# Mutations in a minibinder against a bacterial GIY-YIG domain protein

The target is a bacterial GIY-YIG domain-containing protein, and the sequence used may represent just one domain of it. The site considered here combines loops, helices and a strand, and offers hydrophobic, aromatic and basic side chains.

Target sequence: MQYGGTVYIMTNAIHTVLYIGVTSDLYARVSEHKEKKYPTSFTARYNCSKLVYYETFSRIEEAIIREKQMKKWKRTWKLEAINKMNPQWKDLFKTL

Starting minibinder, 83 residues: ESAKANIKRRLRAQGMSYKAFLSPEGRQIFAETTGQFYKLTGKSEKEGREAMSAILKMSNIQYLQFLFKQGEKLDEYAAKDDQ

The predicted pose of the binder on its target:
């Protein structure tokens, strides 16, 4: 399987910035962020190496729509989504 | 609601404790993050280092207020960084 997509949120160690992305392979993409494979990327420059949220859709188009919606949200709405799924703000990568 | 209570509530919403942000380690991390944020606004590396030094000398209230403001701005910049 997979034709689906995952929308996700990365943050830095002190949770001061929230980066929203979309991918067809969450494990691979988060590994790239953690390794700073693209050193000029936003996540590499601002140390967004902690995965704190993700939501998987059966179709990539749904994930892309969701990502665009979430990028327009107020910070408080992003925080509500994280706190509902991951109230302890653990790095979810370890359980992928 | 007192200023301290308001700040504690906002920190809990970000999964952080008041004590963690008042620790030397927490403030150091925030200072480093802000120095990198200055590159987004076109500031020099020297200006980034000066901002870091200023953050380490701020009062606790100034530091926490600045933290929230910078986080909101950095989220806005992150949202414009498309793949």
């Amino acid at each position: 399987m997979q034709y689906g997509g995952t929308v996700y949120i990365m943050t830095n160690a002190i949770h001061t910035v929230l980066y929203i992305g979309v991918t067809s392979d969450l494990y691979a993409r988060v590994s790239e962020h953690k390794e700073k494979k693209y050193p000029t990327s936003f996540t590499a420059r601002y140390n967004c190496s902690k995965l704190v949220y993700y939501e998987t859709f059966s179709r990539i188009e749904e994930a892309i729509i969701r990502e665009k919606q979430m990028k327009k949200w107020k910070r408080t709405w992003k925080l509500e989504a994280i706190n509902k799924m991951n109230p302890q703000w653990k790095d979810l990568f370890k359980t992928l | 609601e007192s200023a301290k209570a308001n700040i504690k509530r906002r920190l809990r919403a970000q999964g952080m404790s008041y004590k963690a942000f008042l620790s030397p380690e927490g403030r150091q991390i925030f200072a480093e993050t802000t120095g990198q944020f200055y590159k987004l606004t076109g500031k020099s590396e020297k200006e980034g280092r000066e901002a870091m030094s200023a953050i380490l000398k701020m009062s606790n209230i100034q530091y926490l207020q600045f933290l929230f403001k910078q986080g909101e701005k950095l989220d806005e910049y992150a949202a414009k960084d498309d793949q």

All structures and outcomes come from a prediction model, not from measurement, and real binding may differ. Each mutant is made from and compared with the reference, the best design up to that point.

## Q to I at position 83

Changing Q to I at position 83 lowers predicted affinity. This residue ends the binder's terminal loop. Neither the starting design nor the mutant is placed reliably on the target, so contacts cannot explain the decline.

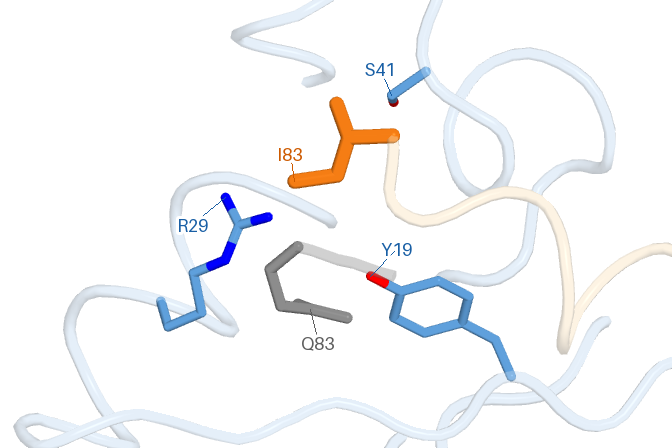
Q to I at position 83, with the old binder laid onto the new pose: old side chain gray, new side chain orange, and target Y19, R29 and S41 blue. Each close-up shows one of several predicted models, with close polar atoms joined by dashes; only those that persist from model to model count as bonds in the text.

## G to L at position 15

The mutant with G to L at position 15 underperforms in silico. Leucine adds bulk and restricts the backbone of a binder loop, which may be unfavorable, but neither design has a dependable binding mode to confirm this.

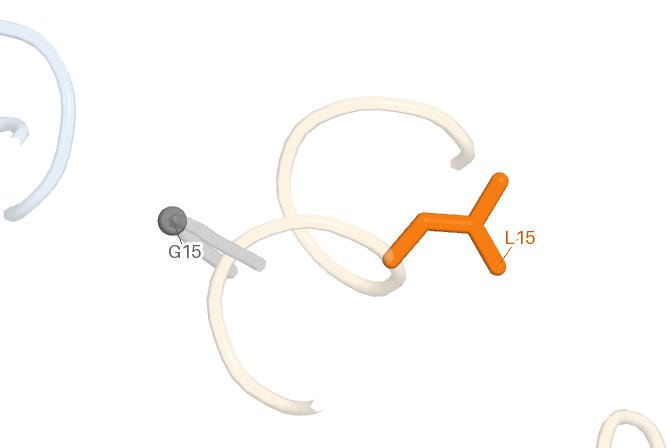
G to L at position 15, with the old binder laid onto the new pose and no target residue near enough to draw.

## Q to T at position 14

Mutating Q to T at position 14 is predicted to be damaging. Threonine is shorter and β-branched, so it may suit binder helix 1 less well. Its contacts, like those of the glutamine, are uncertain.

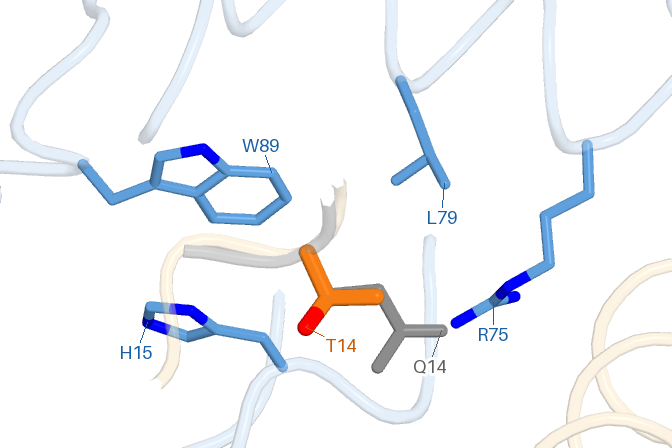
Q to T at position 14, with target H15, R75, L79 and W89.

## F to L at position 21

Predicted affinity is lower with F to L at position 21. Binder helix 2 trades an aromatic ring for a smaller aliphatic group, but the docking remains unresolved and offers no explanation.

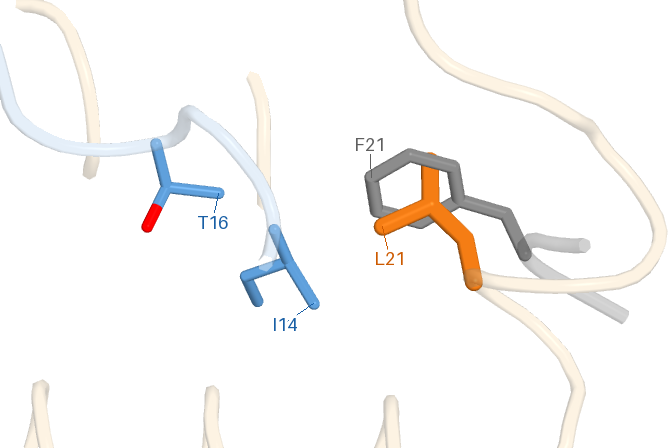
F to L at position 21, with target I14 and T16.

## A to V at position 13

The change of A to V at position 13 is predicted to be tolerated. In binder helix 1, V13 makes a backbone hydrogen bond to target N83, whereas the alanine's contacts cannot be assigned. The bond brings no clear gain, and alanine is kept.

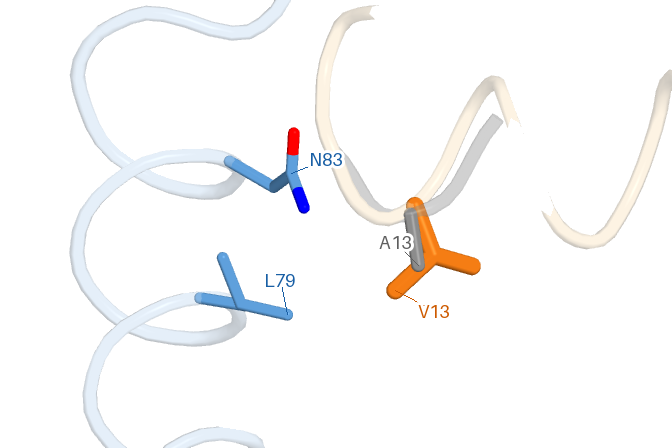
A to V at position 13, with target L79 and N83.

## E to D at position 72

Changing E to D at position 72 is predicted to destabilize the complex. Aspartate keeps the charge but is a poorer helix former, a possible cost in binder helix 5. No trustworthy contacts are available for either design.

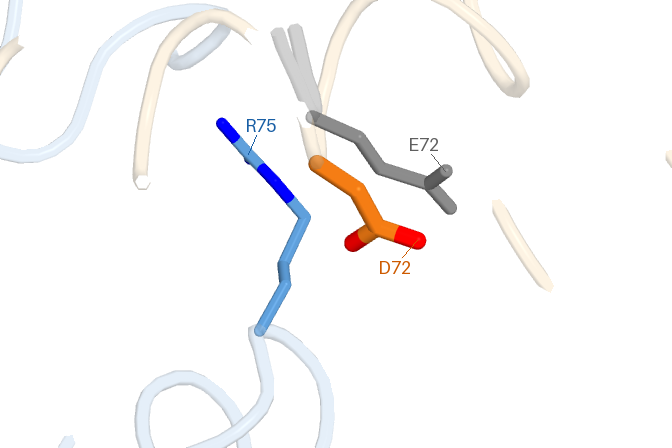
E to D at position 72, with target R75.

## L to Y at position 67

The mutant with L to Y at position 67 far outperforms the starting design in silico. The binder now takes a well-defined position, with Y67 in helix 5 resting against target T16 and hydrogen bonding to the backbone of target I14 and H15. The tyrosine hydroxyl, which leucine lacks, probably anchors the binder to this loop. This mutant becomes the reference.

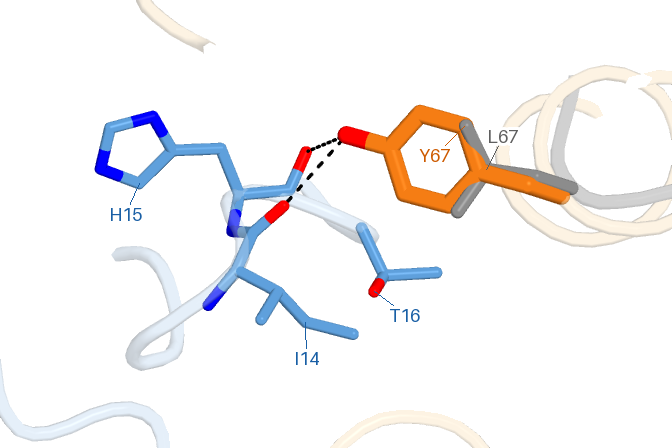
L to Y at position 67, with target I14, H15 and T16.

## G to Y at position 26

Predicted affinity is essentially unchanged by G to Y at position 26. The glycine in binder helix 3 only grazes target I14, while tyrosine lies against it. The extra hydrophobic contact apparently adds little, and the mutation is not retained.

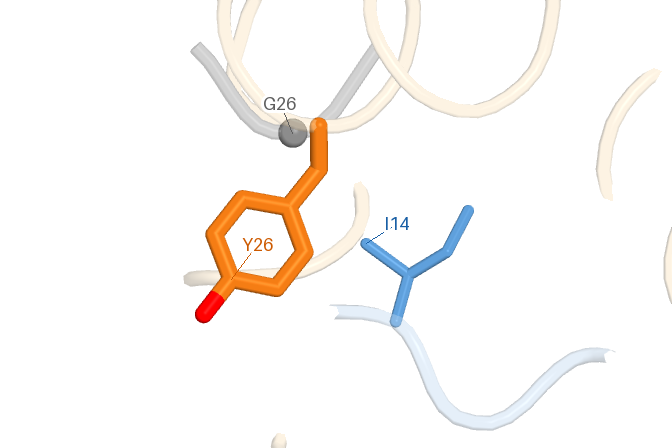
G to Y at position 26, with target I14.

## D to I at position 75

Mutating D to I at position 75 is predicted to be severely damaging. In binder helix 5, D75 forms a salt bridge with target R75 and a hydrogen bond to the backbone of target L18. An isoleucine side chain can make neither, which probably explains why the mutant loses its defined placement.

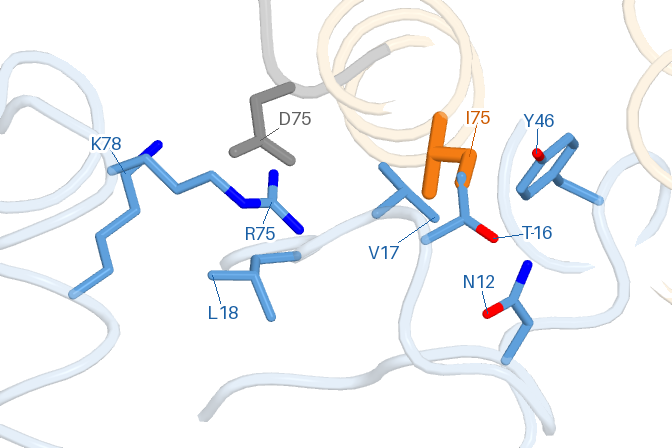
D to I at position 75, laid onto the reference pose, with target N12, T16, V17, L18, Y46, R75 and K78.

## L to V at position 74

Predicted affinity is much lower with L to V at position 74. The leucine in binder helix 5 nestles among target T16, V17, F42 and Y46, whereas the mutant cannot be docked with confidence. Valine is probably too short to fill this largely hydrophobic patch, and it is less favorable in a helix.

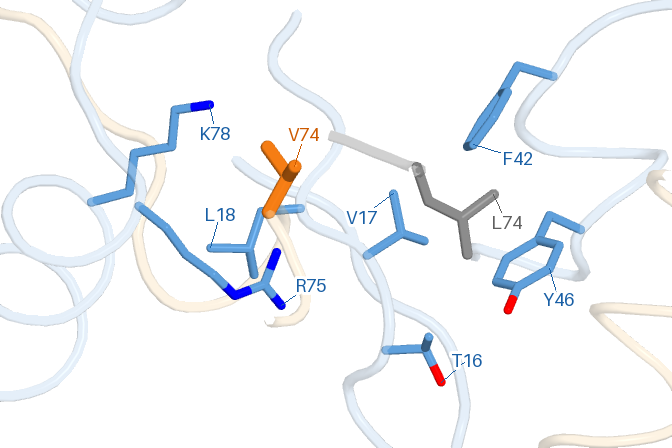
L to V at position 74, laid onto the reference pose, with target T16, V17, L18, F42, Y46, R75 and K78.

## G to S at position 71

The mutant with G to S at position 71 underperforms the reference in silico. In binder helix 5, the glycine's backbone hydrogen bond to target R75 gives way to serine packing against that arginine. Binder Y67 gains a hydrogen bond to target R75 but loses its bond to the I14 backbone, while binder Q14 loses a bond to target H15 and binder F30 leaves target I14. The added side chain appears to disturb the hold on the target loop.

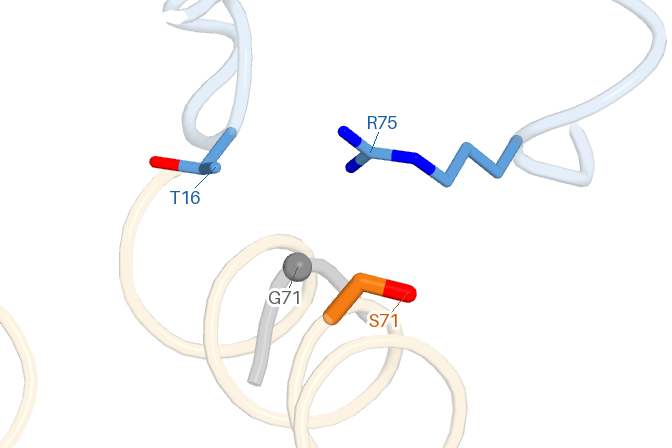
G to S at position 71, with target T16 and R75.

## L to D at position 40

Changing L to D at position 40 is predicted to stabilize the complex greatly. The leucine in binder helix 3 leans on target F42 and R45. Aspartate instead forms a salt bridge with R45, and both touches and hydrogen bonds to target Y46, suggesting that an acid better matches this basic, polar patch. Binder D81 also gains a salt bridge with target R45, although binder A78 loses contact with target Y19. The new reference carries D40 and Y67.

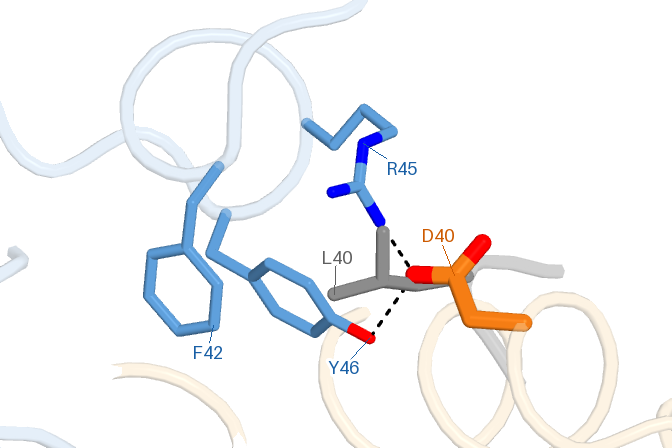
L to D at position 40, with target F42, R45 and Y46.

## M to V at position 16 and G to L at position 71

Together, M to V at position 16 and G to L at position 71 lower predicted affinity. In a binder loop, V16 keeps methionine's contacts with target I14 and H15. Binder L71 presses against target T16 and R75 without glycine's backbone hydrogen bond, and binder F37 and L74 lose their packing with target Y46. Bulk at position 71 may shift the interface, but the effects of the two mutations cannot be separated.

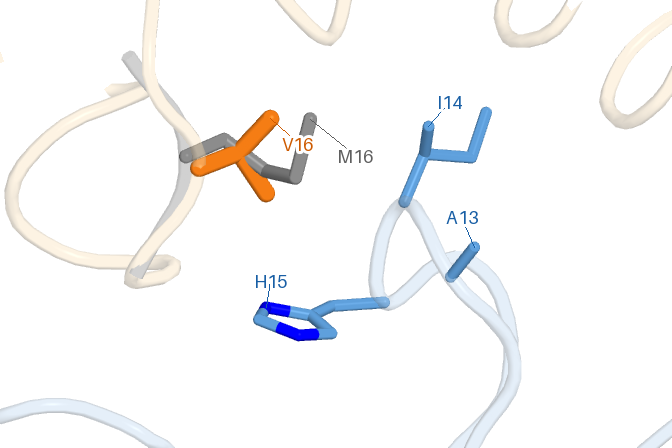
M to V at position 16, with target A13, I14 and H15.

## G to S at position 71, revisited

On the current reference, G to S at position 71 is predicted to be tolerated. Serine exchanges the backbone hydrogen bond for packing with target T16 and R75, and this time binder Y67 keeps its bonds to the target loop, which may explain the milder result. Glycine is retained.

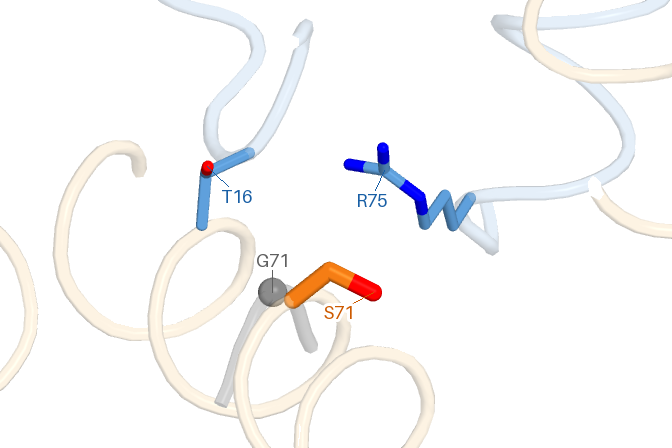
G to S at position 71, with target T16 and R75.

## Q to R at position 14

Mutating Q to R at position 14 is predicted to destabilize the complex. Either residue in binder helix 1 contacts target L79 and makes a backbone hydrogen bond to target H15. Glutamine also hydrogen bonds to target R75, whereas arginine brings a positive charge close to it, so repulsion is a likely cause.

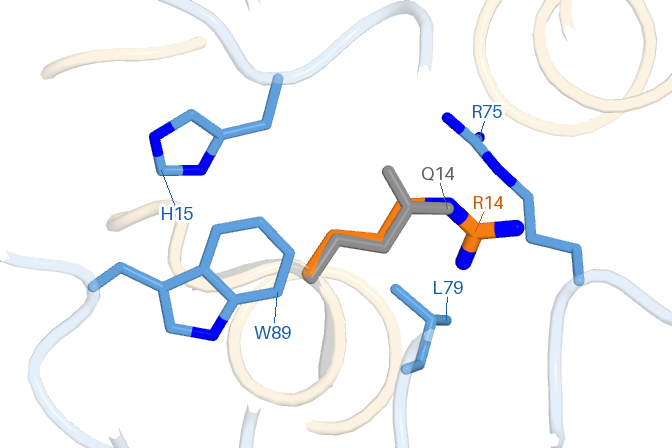
Q to R at position 14, with target H15, R75, L79 and W89.

## G to D at position 15

Predicted affinity is lower with G to D at position 15. The binder's loop glycine only brushes target H15 and W89. Aspartate settles against W89, and binder Q14 gains contacts while binder T33 parts from target T16. These changes do not clearly explain the loss, but since leucine also fares worse here, the loop may depend on glycine's flexibility.

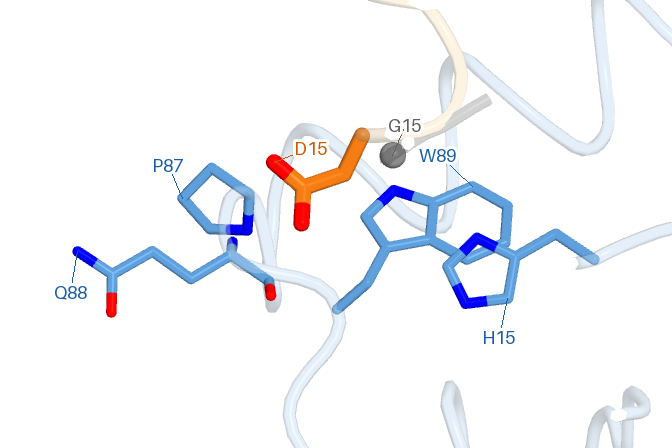
G to D at position 15, with target H15, P87, Q88 and W89.

## F to M at position 21 and F to Y at position 37

Combining F to M at position 21 with F to Y at position 37 is predicted to be advantageous. In binder helix 2, the flexible methionine fits against target I14, which phenylalanine scarcely reaches. In helix 3, Y37 preserves the packing and backbone hydrogen bond with target Y46. Elsewhere, binder Q14 gains contacts with target H15 and W89, and binder Y77 gains a hydrogen bond to target R45. Neither mutation is tested alone, so the benefit belongs to the pair, and both enter the reference.

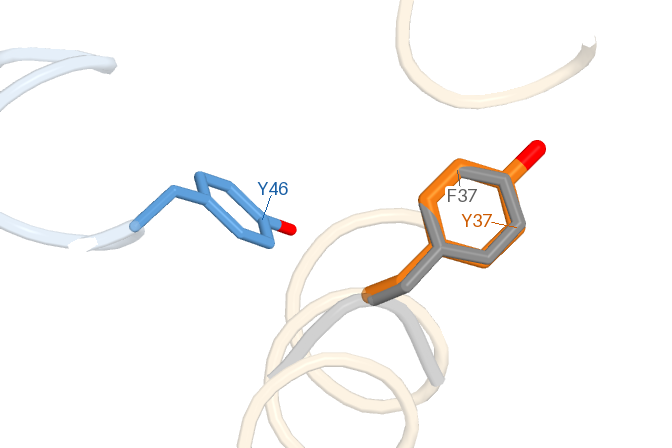
F to Y at position 37, with target Y46.

## G to S at position 71 and Y to A at position 77

The mutant with G to S at position 71 and Y to A at position 77 roughly matches the reference in silico. Serine hydrogen bonds to the backbone of target T16, replacing glycine's bond to target R75. Further along binder helix 5, alanine gives up tyrosine's packing with target F42 and Y46 and its bond to R45, keeping only a glancing contact with F42. Binder D75 also loses its salt bridge with target K78. The contacts do not explain why these losses cost so little, and neither mutation is kept.

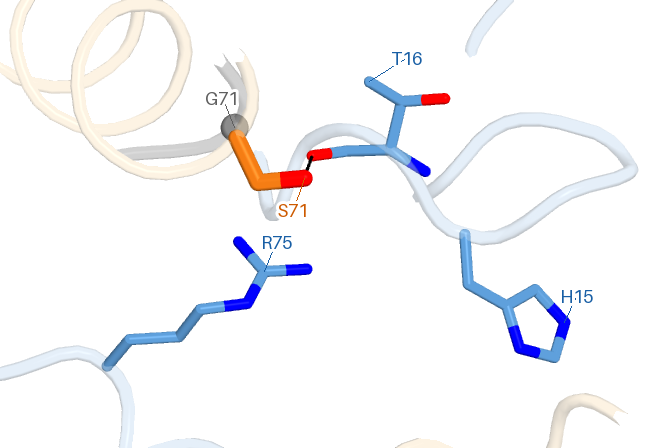
G to S at position 71, with target H15, T16 and R75.

## The resulting design

The best design carries F to M at position 21, F to Y at position 37, L to D at position 40 and L to Y at position 67. Its predicted affinity is far higher than that of the starting design, and its interface is modelled with confidence.

Final sequence: ESAKANIKRRLRAQGMSYKAMLSPEGRQIFAETTGQYYKDTGKSEKEGREAMSAILKMSNIQYLQFYFKQGEKLDEYAAKDDQ

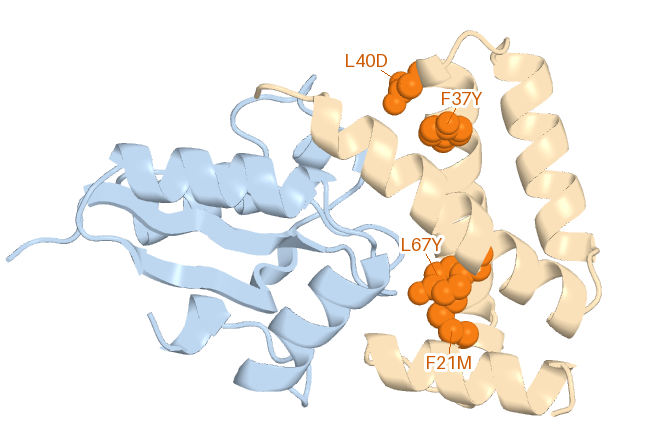
The whole final complex, with the target pale blue, the binder pale orange and the side chains that differ from the start as orange spheres.

## What the target wants from a binder

The predictions favor an interface carried mainly by binder helices 3 and 5. Tyrosine at position 67 hydrogen bonds to the backbone of target I14 and H15, and leucine at position 74 fills the patch formed by target V17, F42 and Y46. Acids complement the target's basic residues: aspartate at position 40 pairs with R45, and aspartate at position 75 with R75 and K78. Methionine at position 21 and tyrosine at position 37, against target I14 and Y46 respectively, are favored as a pair.

The predictions disfavor a hydrophobic replacement for binder D75, a shorter side chain at position 74, arginine or threonine at position 14, and leucine or aspartate in place of binder G15. Glycine is the safest choice at binder position 71, where serine is neutral or harmful depending on context and leucine appears only in a poorer double mutant. Extra contact alone, as with tyrosine at position 26, need not raise predicted affinity. The largest computed gains come from polar groups that match the target's exposed backbone and positive charges.